The target is a winged helix-turn-helix domain-containing protein from Bacillus pseudomycoides.

Here is its sequence: RGNQATIQEKEPVSETIECLDLKIDPTKRRVFVCGHEIELTVKEFEVLYIMAKHPKQVFSRSQLLEQIWNFEYEGCTNAVTVVMSRLREKLEKHTT

And here is the starting nanobody, numbered sequentially along its chain: QVQLQESGGGLVQAGGSLRLSCAASGNTVLIILMGWYRQAPGKERELVASIQNDGSTNYADSVKGRFTISRDNAKNTVYLQMNSLKPEDTAVYYCAAGDLLNQLVPPTDPRFYAYWGQGTQVTVSS

Backbone model:
Amino acid sequence: RGNQATIQEKEPVSETIECLDLKIDPTKRRVFVCGHEIELTVKEFEVLYIMAKHPKQVFSRSQLLEQIWNFEYEGCTNAVTVVMSRLREKLEKHTT
Amino acid sequence: QVQLQESGGGLVQAGGSLRLSCAASGNTVLIILMGWYRQAPGKERELVASIQNDGSTNYADSVKGRFTISRDNAKNTVYLQMNSLKPEDTAVYYCAAGDLLNQLVPPTDPRFYAYWGQGTQVTVSS
């Protein structure tokens, strides 16, 4: 049994998420599906991580733009939709 | 990518019971919730029951105490046990699965569910 009663919390800003066949390491920004590492862009990773941390939360597109794009996005109005679509495609490629 | 297959529908007398099954196949890595919707003739599709990966359940008020949703993780299968059936329960029952990336609407909104089965008819006679 791993026991880490002695706490030295120098840099744990974020939590590693493991759920079924999906693993997210926020410190190293690495994502694995069924053990296979998946390469994500910065925005794809941030969207995945915030949604995985709060599986019962409903997010608005404005909340995602504010929290992940910091209201500094001035381009495509469908940026959330594009990122979500690409993220889904990448995560669903692994079918073994 | 995910395929949902319902079974167990049919004709039953009022007061009777049926058990619906929904098997999920394909890449289920993003699924966080599965559930059942139903649609009676002339009515809008409504949520009946849902179950999350952590076992949390939600039921429509009209079925509480009579219907039970459960899950067999080893088979990627969700069940709906329907007891004390009433003619008002007559509808097409659809299995649905919501995933991690559809958290832009609540689970009571049909748009939450990325995957749907073809439906199974449940008919409750008087």

All the structures and binding effects that follow are predictions, not measurements, and they may be mistaken.

We begin with Leu30Met/Ile32Val/Asn53His, whose predicted affinity is far lower than that of the parent, meaning the best design so far. In the parent, Leu30 of CDR1 rests against the target's Leu91 and Glu92, while binder residues Ile32 and Asn53 only graze the surface. The variant has no reliable bound position, so we cannot say which mutation does the damage. We keep the starting design.

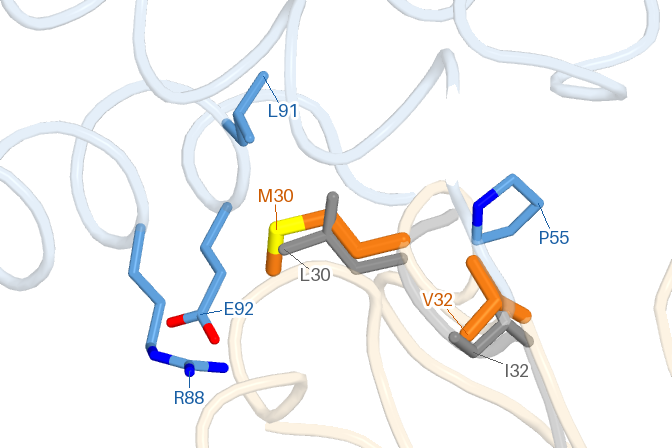
Leu30Met and Ile32Val, with old side chains in gray, new ones in orange, and target residues Pro55, Arg88, Leu91 and Glu92 in blue. Each close-up shows one of several predicted models, with close polar atoms joined by dashes; a bond that most other predictions lack is treated as absent in the text.

Next is Asn102Ile, in CDR3, which is expected to weaken the complex greatly. Asn102 hydrogen-bonds to the target's Arg88, something an isoleucine side chain cannot do. Without a trustworthy structure for the variant, though, it is unclear whether the missing bond or the branched, nonpolar replacement is responsible. Asparagine stays.

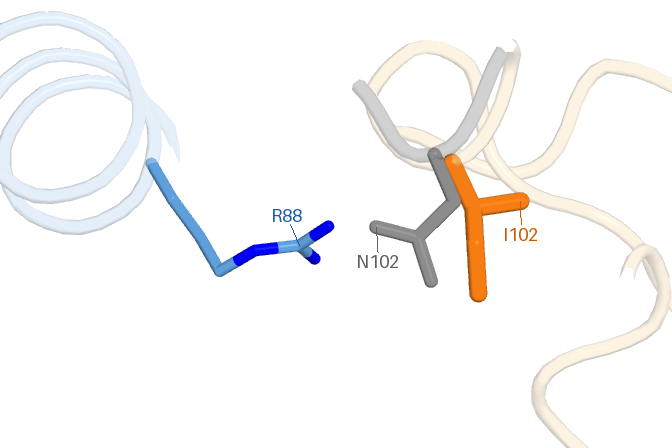
Asn102Ile beside the target's Arg88.

In this model, Leu104Phe appears to leave the nanobody better at binding. Leucine at this CDR3 position packs only against the target's Phe59. Phenylalanine keeps that partner and also reaches Met51, Ser60, Arg61, Leu64 and Met84. The larger, flat ring probably fills a mostly hydrophobic hollow that leucine leaves partly empty. This becomes the parent.

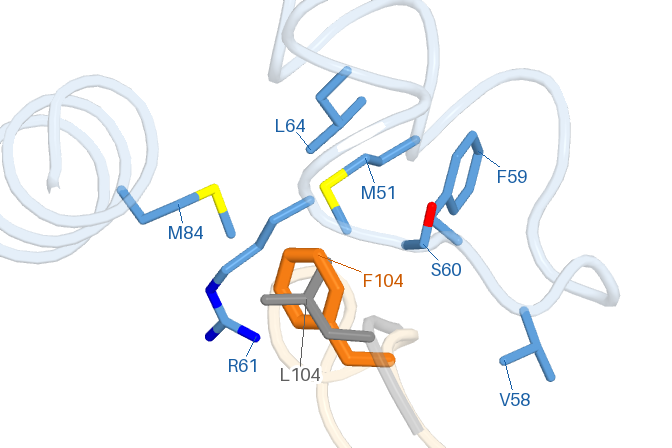
Leu104Phe among target residues Met51, Phe59, Ser60, Arg61, Leu64 and Met84.

When Ser56Gly/Leu101Thr/Gln103Pro is applied, predicted binding weakens sharply, and no dependable complex emerges. In the parent, Ser56 of CDR2 hydrogen-bonds to target Lys56, and Leu101 of CDR3 lies against target Met84, Leu87 and Arg88. The binder's Gln103 hydrogen-bonds to the backbone of target Met51 and pairs its own backbone with that of Phe59. Proline lacks a backbone NH and could disrupt that pairing, but its effect is not isolated. The parent stands.

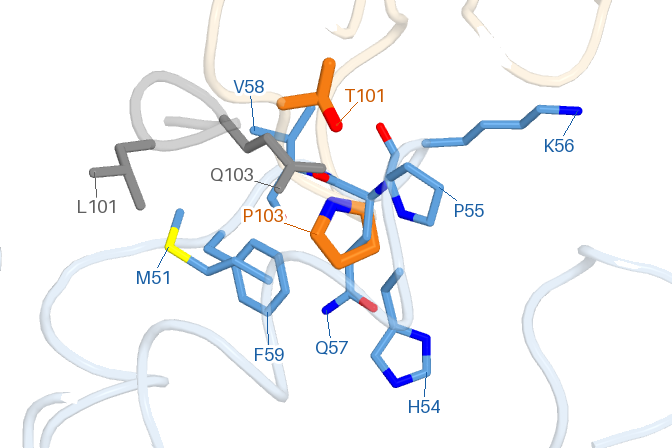
Gln103Pro and Leu101Thr laid onto the parent's pose, with target residues including Met51, Pro55, Lys56 and Phe59.

Assessed for binding, Ser56Trp/Gln103Met/Phe104Trp is predicted to hold the target far less strongly than the parent does. It replaces the binder's hydrogen-bonding side chains at 56 and 103 and enlarges the ring at 104. Lost polar contacts and crowding are both plausible causes, but the variant cannot be placed on the target with any certainty. We leave it behind.

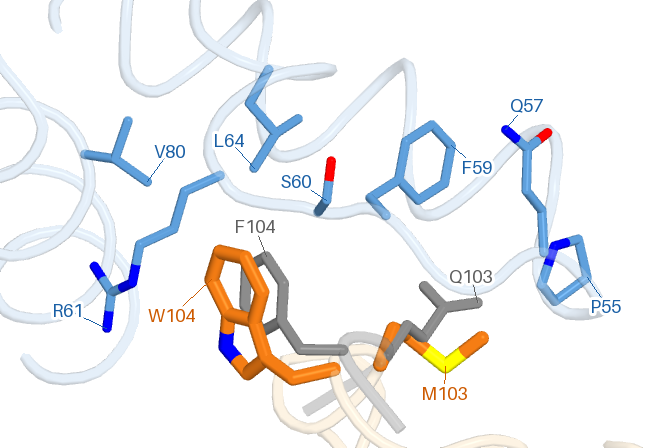
Phe104Trp and Gln103Met with target residues including Pro55, Phe59, Arg61, Leu64 and Val80.

The Gln52Trp/Tyr115Trp variant is a stronger predicted binder than the parent. In CDR2, Gln52 touches target Lys56, whereas tryptophan covers both Lys56 and Pro55. A broad aromatic face suits a proline ring and the carbon stem of a lysine. Meanwhile, position 115 in CDR3 gives up its hydrogen bond to target Glu92, and the binder's Asp99 no longer sits near that same negative charge. Either mutation could contribute, and both go forward.

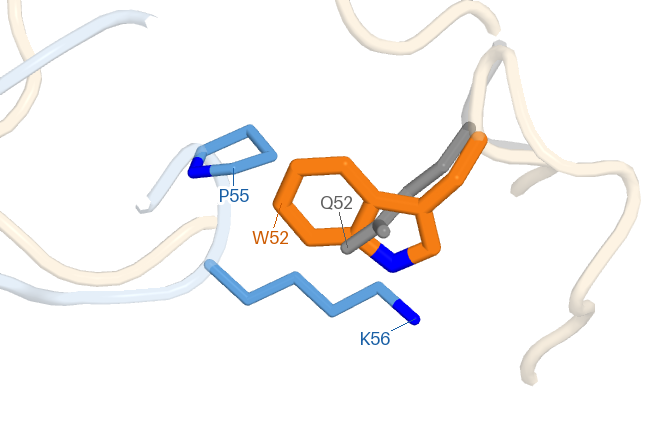
Gln52Trp beside the target's Pro55 and Lys56.

For Thr28Ile, computed affinity is similar to the parent's. This CDR1 threonine only brushes target Leu20 and Asp21, and isoleucine makes no lasting contact, so there seems little to gain or lose. We retain threonine.

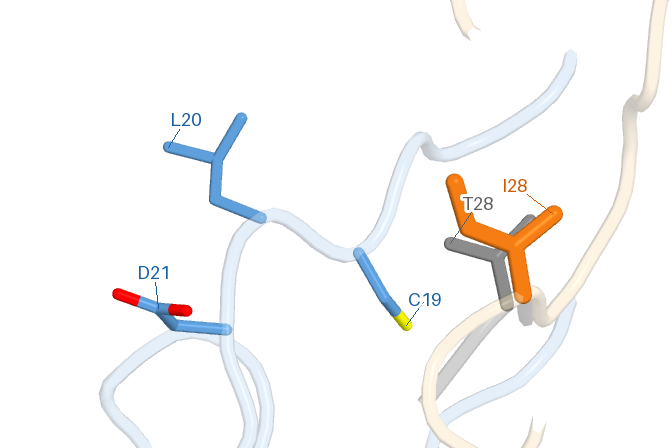
Thr28Ile near target residues Cys19, Leu20 and Asp21.

Now take Val29Met/Leu33Arg/Thr108Asp, which is expected to strengthen the complex. Val29 in CDR1 sits against target Leu22 and Val33, and the longer, flexible methionine adds Asp21 and Leu91. Binder positions 33 and 108 have no stable target contact before or after, making methionine a plausible contributor, though it is not tested alone. All three mutations enter the parent.

Elsewhere, the binder's Gln1 gains a backbone hydrogen bond to target Glu92, while its Asn102 loses the bond to target Arg88. That bond therefore seems dispensable here, which suggests that Asn102Ile suffers from something more than its loss.

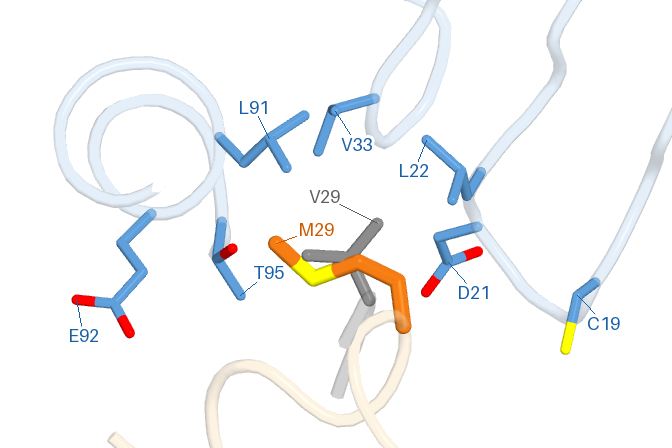
Val29Met with target residues including Asp21, Leu22, Val33 and Leu91.

In the model, Trp52Tyr/Gln103Asn/Phe104Tyr leaves the nanobody much worse at binding. Tyr52 no longer covers target Pro55. The shorter Asn103 keeps the backbone pairing with target Phe59, but bonds to the backbone of Pro55 and Gln57 instead of Met51. Tyr104 reaches target Val80 while losing Met51 and Phe59, perhaps because its hydroxyl fits the hollow poorly. The cost may be shared, and we keep none of these mutations.

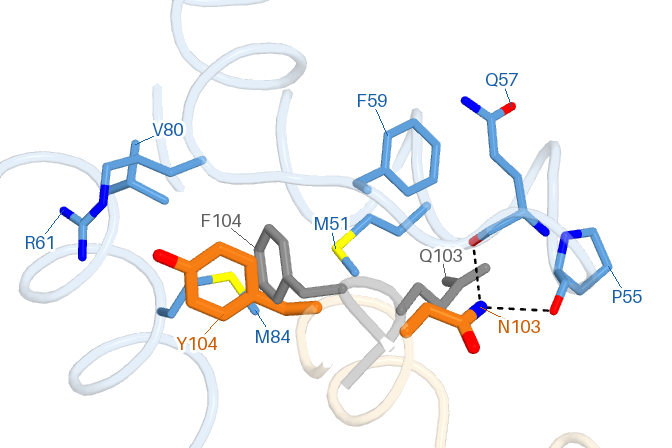
Phe104Tyr and Gln103Asn with target residues including Met51, Pro55, Gln57, Phe59 and Val80.

When Trp52Glu is applied, the modelled hold on the target weakens. Glutamate might look like a natural partner for target Lys56, yet it only packs there, forming no salt bridge, and the Pro55 contact disappears. An opposite charge apparently does not make up for the ring. Tryptophan remains.

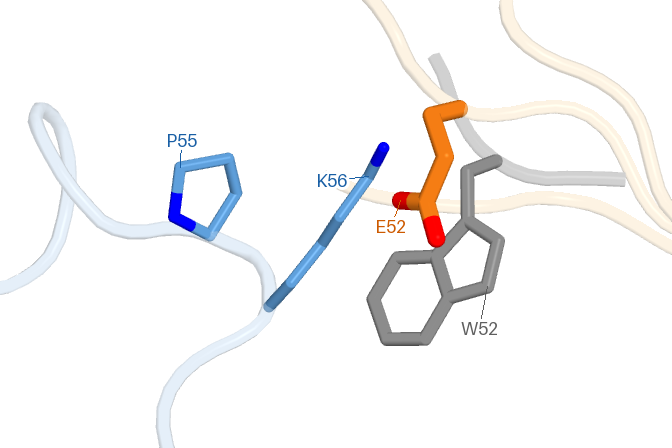
Trp52Glu with the target's Pro55 and Lys56.

The Leu100Arg variant is computed to bind far less strongly than the parent. Leu100 in CDR3 nestles against Met51 and Ala52 on a target helix, while arginine lies against target Leu22 instead. The binder's Met29 loses Leu22 and Leu91, and new hydrogen bonds elsewhere do not compensate. A long, charged side chain probably cannot settle into this nonpolar spot, and leucine is kept.

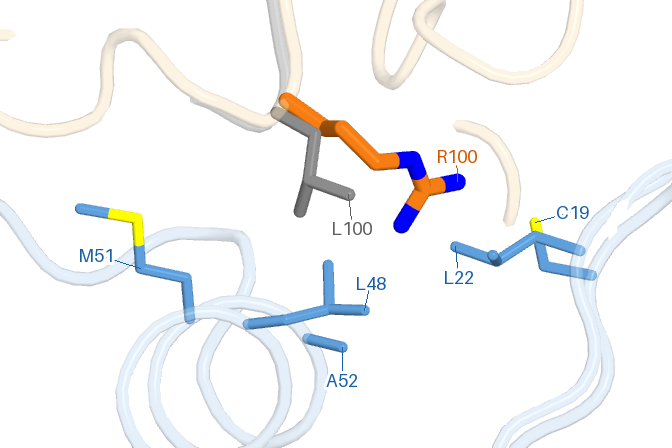
Leu100Arg among target residues Cys19, Leu22, Leu48, Met51 and Ala52.

The Asn53Ser/Phe104Gly variant is a much weaker predicted binder than the parent. Serine loosens the CDR2 contact with target Cys19. Glycine, with no side chain, merely skims target Val58 and Phe59. Emptying the hollow is likely the larger cost, although this step does not separate the two. The parent is unchanged.

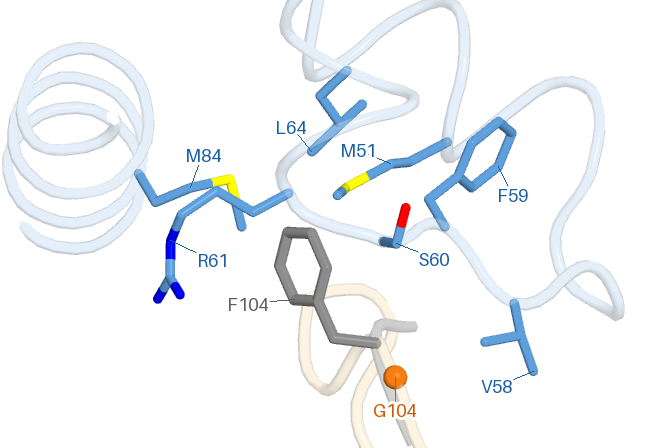
Phe104Gly with target residues including Met51, Val58, Phe59, Leu64 and Met84.

For Met29Phe/Pro107Trp, predicted affinity is lower than the parent's. Phenylalanine keeps methionine's partners and adds target Thr95. In CDR3, position 107 loses its faint contact with target Lys56 and Val58, and the binder's Gln1 also loses its bond to target Glu92. Removing proline might loosen the loop, but the contacts give no clear explanation. Neither mutation goes forward.

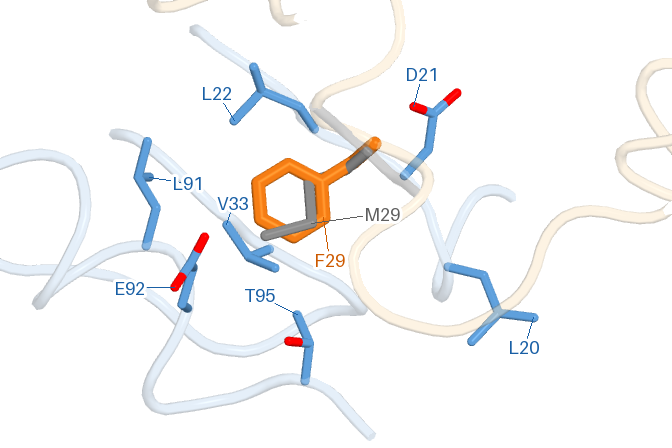
Met29Phe with target residues including Asp21, Leu22, Val33, Leu91 and Thr95.

Note that Trp52Ile is expected to weaken the complex severely. Isoleucine still touches target Pro55 and Lys56, so its partners alone do not explain the drop. Contacts also shift elsewhere, with the binder's Met29 leaving target Leu22. Together with the glutamate result, this suggests that tryptophan's broad, flat shape matters more than hydrophobicity alone, and it stays.

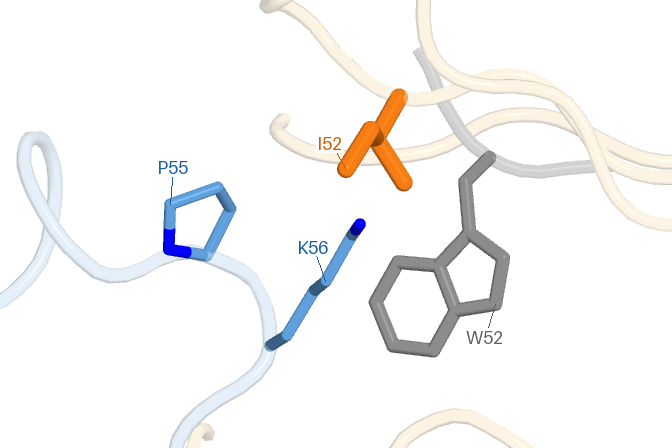
Trp52Ile next to target residues Pro55 and Lys56.

In this model, Met29Tyr appears to leave the nanobody no better or worse at binding. Tyrosine retains target Asp21, Leu22 and Val33, adds Cys34, and trades packing against Leu91 for a hydrogen bond to its backbone. The binder's Asn27 loses a hydrogen bond to target Thr95. Gains and losses may cancel, and the parent keeps methionine.

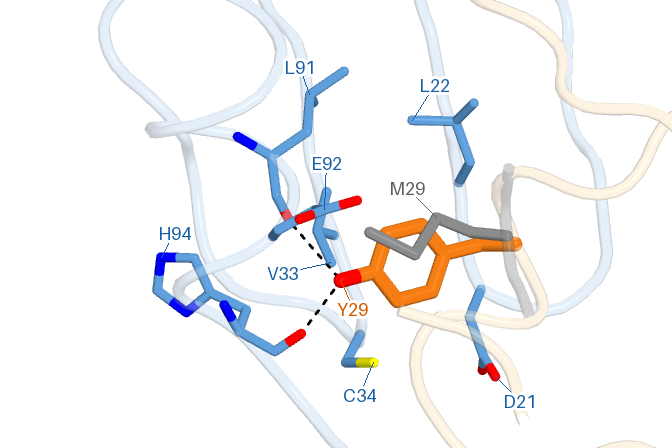
Met29Tyr with target residues including Asp21, Leu22, Val33, Cys34 and Leu91.

When Ile31Trp/Phe104Leu is applied, binding is expected to weaken greatly. Position 31 in CDR1 hardly meets the target with either side chain. Leucine at 104 holds on to target Met51, Phe59 and Arg61 but loses Ser60, Leu64 and Met84. This agrees with the earlier gain from phenylalanine alone, although the tryptophan may add its own penalty. We keep the parent.

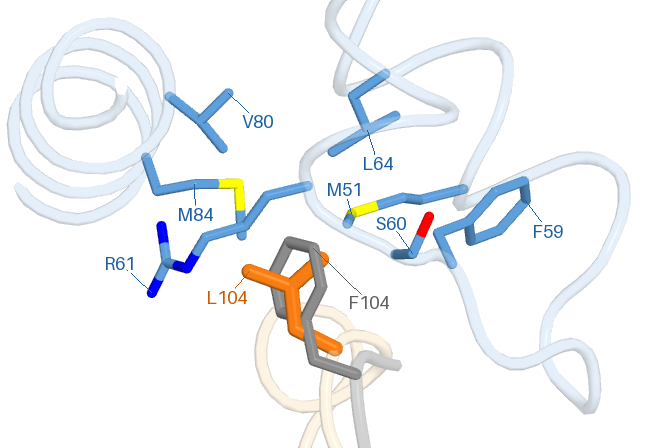
Phe104Leu among target residues including Met51, Phe59, Ser60, Arg61, Leu64 and Met84.

The best design overall carries Val29Met/Leu33Arg/Gln52Trp/Leu104Phe/Thr108Asp/Tyr115Trp. It is predicted to bind far better than the starting nanobody, and its interface is modelled with confidence.

Here is its sequence: QVQLQESGGGLVQAGGSLRLSCAASGNTMLIIRMGWYRQAPGKERELVASIWNDGSTNYADSVKGRFTISRDNAKNTVYLQMNSLKPEDTAVYYCAAGDLLNQFVPPDDPRFYAWWGQGTQVTVSS

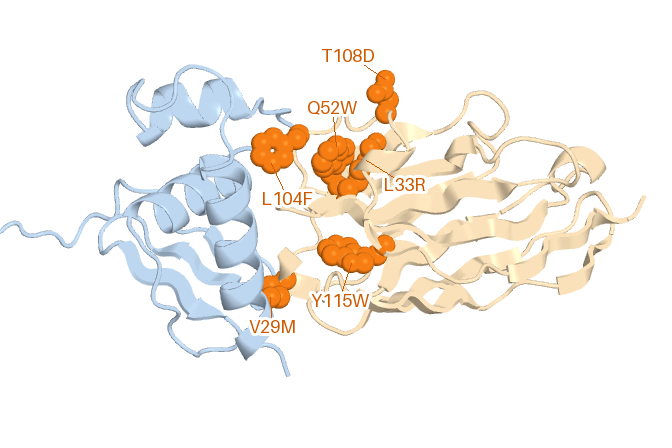
The whole final complex, with the target in pale blue, the binder in pale orange, and side chains that differ from the start as orange spheres.

So what does this target want from a binder? The predictions favor phenylalanine at binder position 104, filling the hollow around target Met51, Phe59, Leu64 and Met84, and tryptophan at 52, lying across target Pro55 and Lys56. They also favor leucine at 100, against target Met51 and Ala52. Position 29, facing target Leu22 and Val33, accepts methionine or tyrosine about equally.

The favored design also keeps Leu101 for nonpolar packing, and Gln103 and Ser56 for hydrogen bonds, although these are only mutated in combinations. Its Asp54 and Asp99 form salt bridges with target Lys56 and Arg88, whose importance is untested.

The predictions argue against shrinking the binder's ring at 104, and against arginine at 100, isoleucine at 102, and glutamate or isoleucine at 52. Tyrosine or tryptophan at 104 and replacements for Gln103 also deserve caution, since every combination containing them is predicted to bind far worse.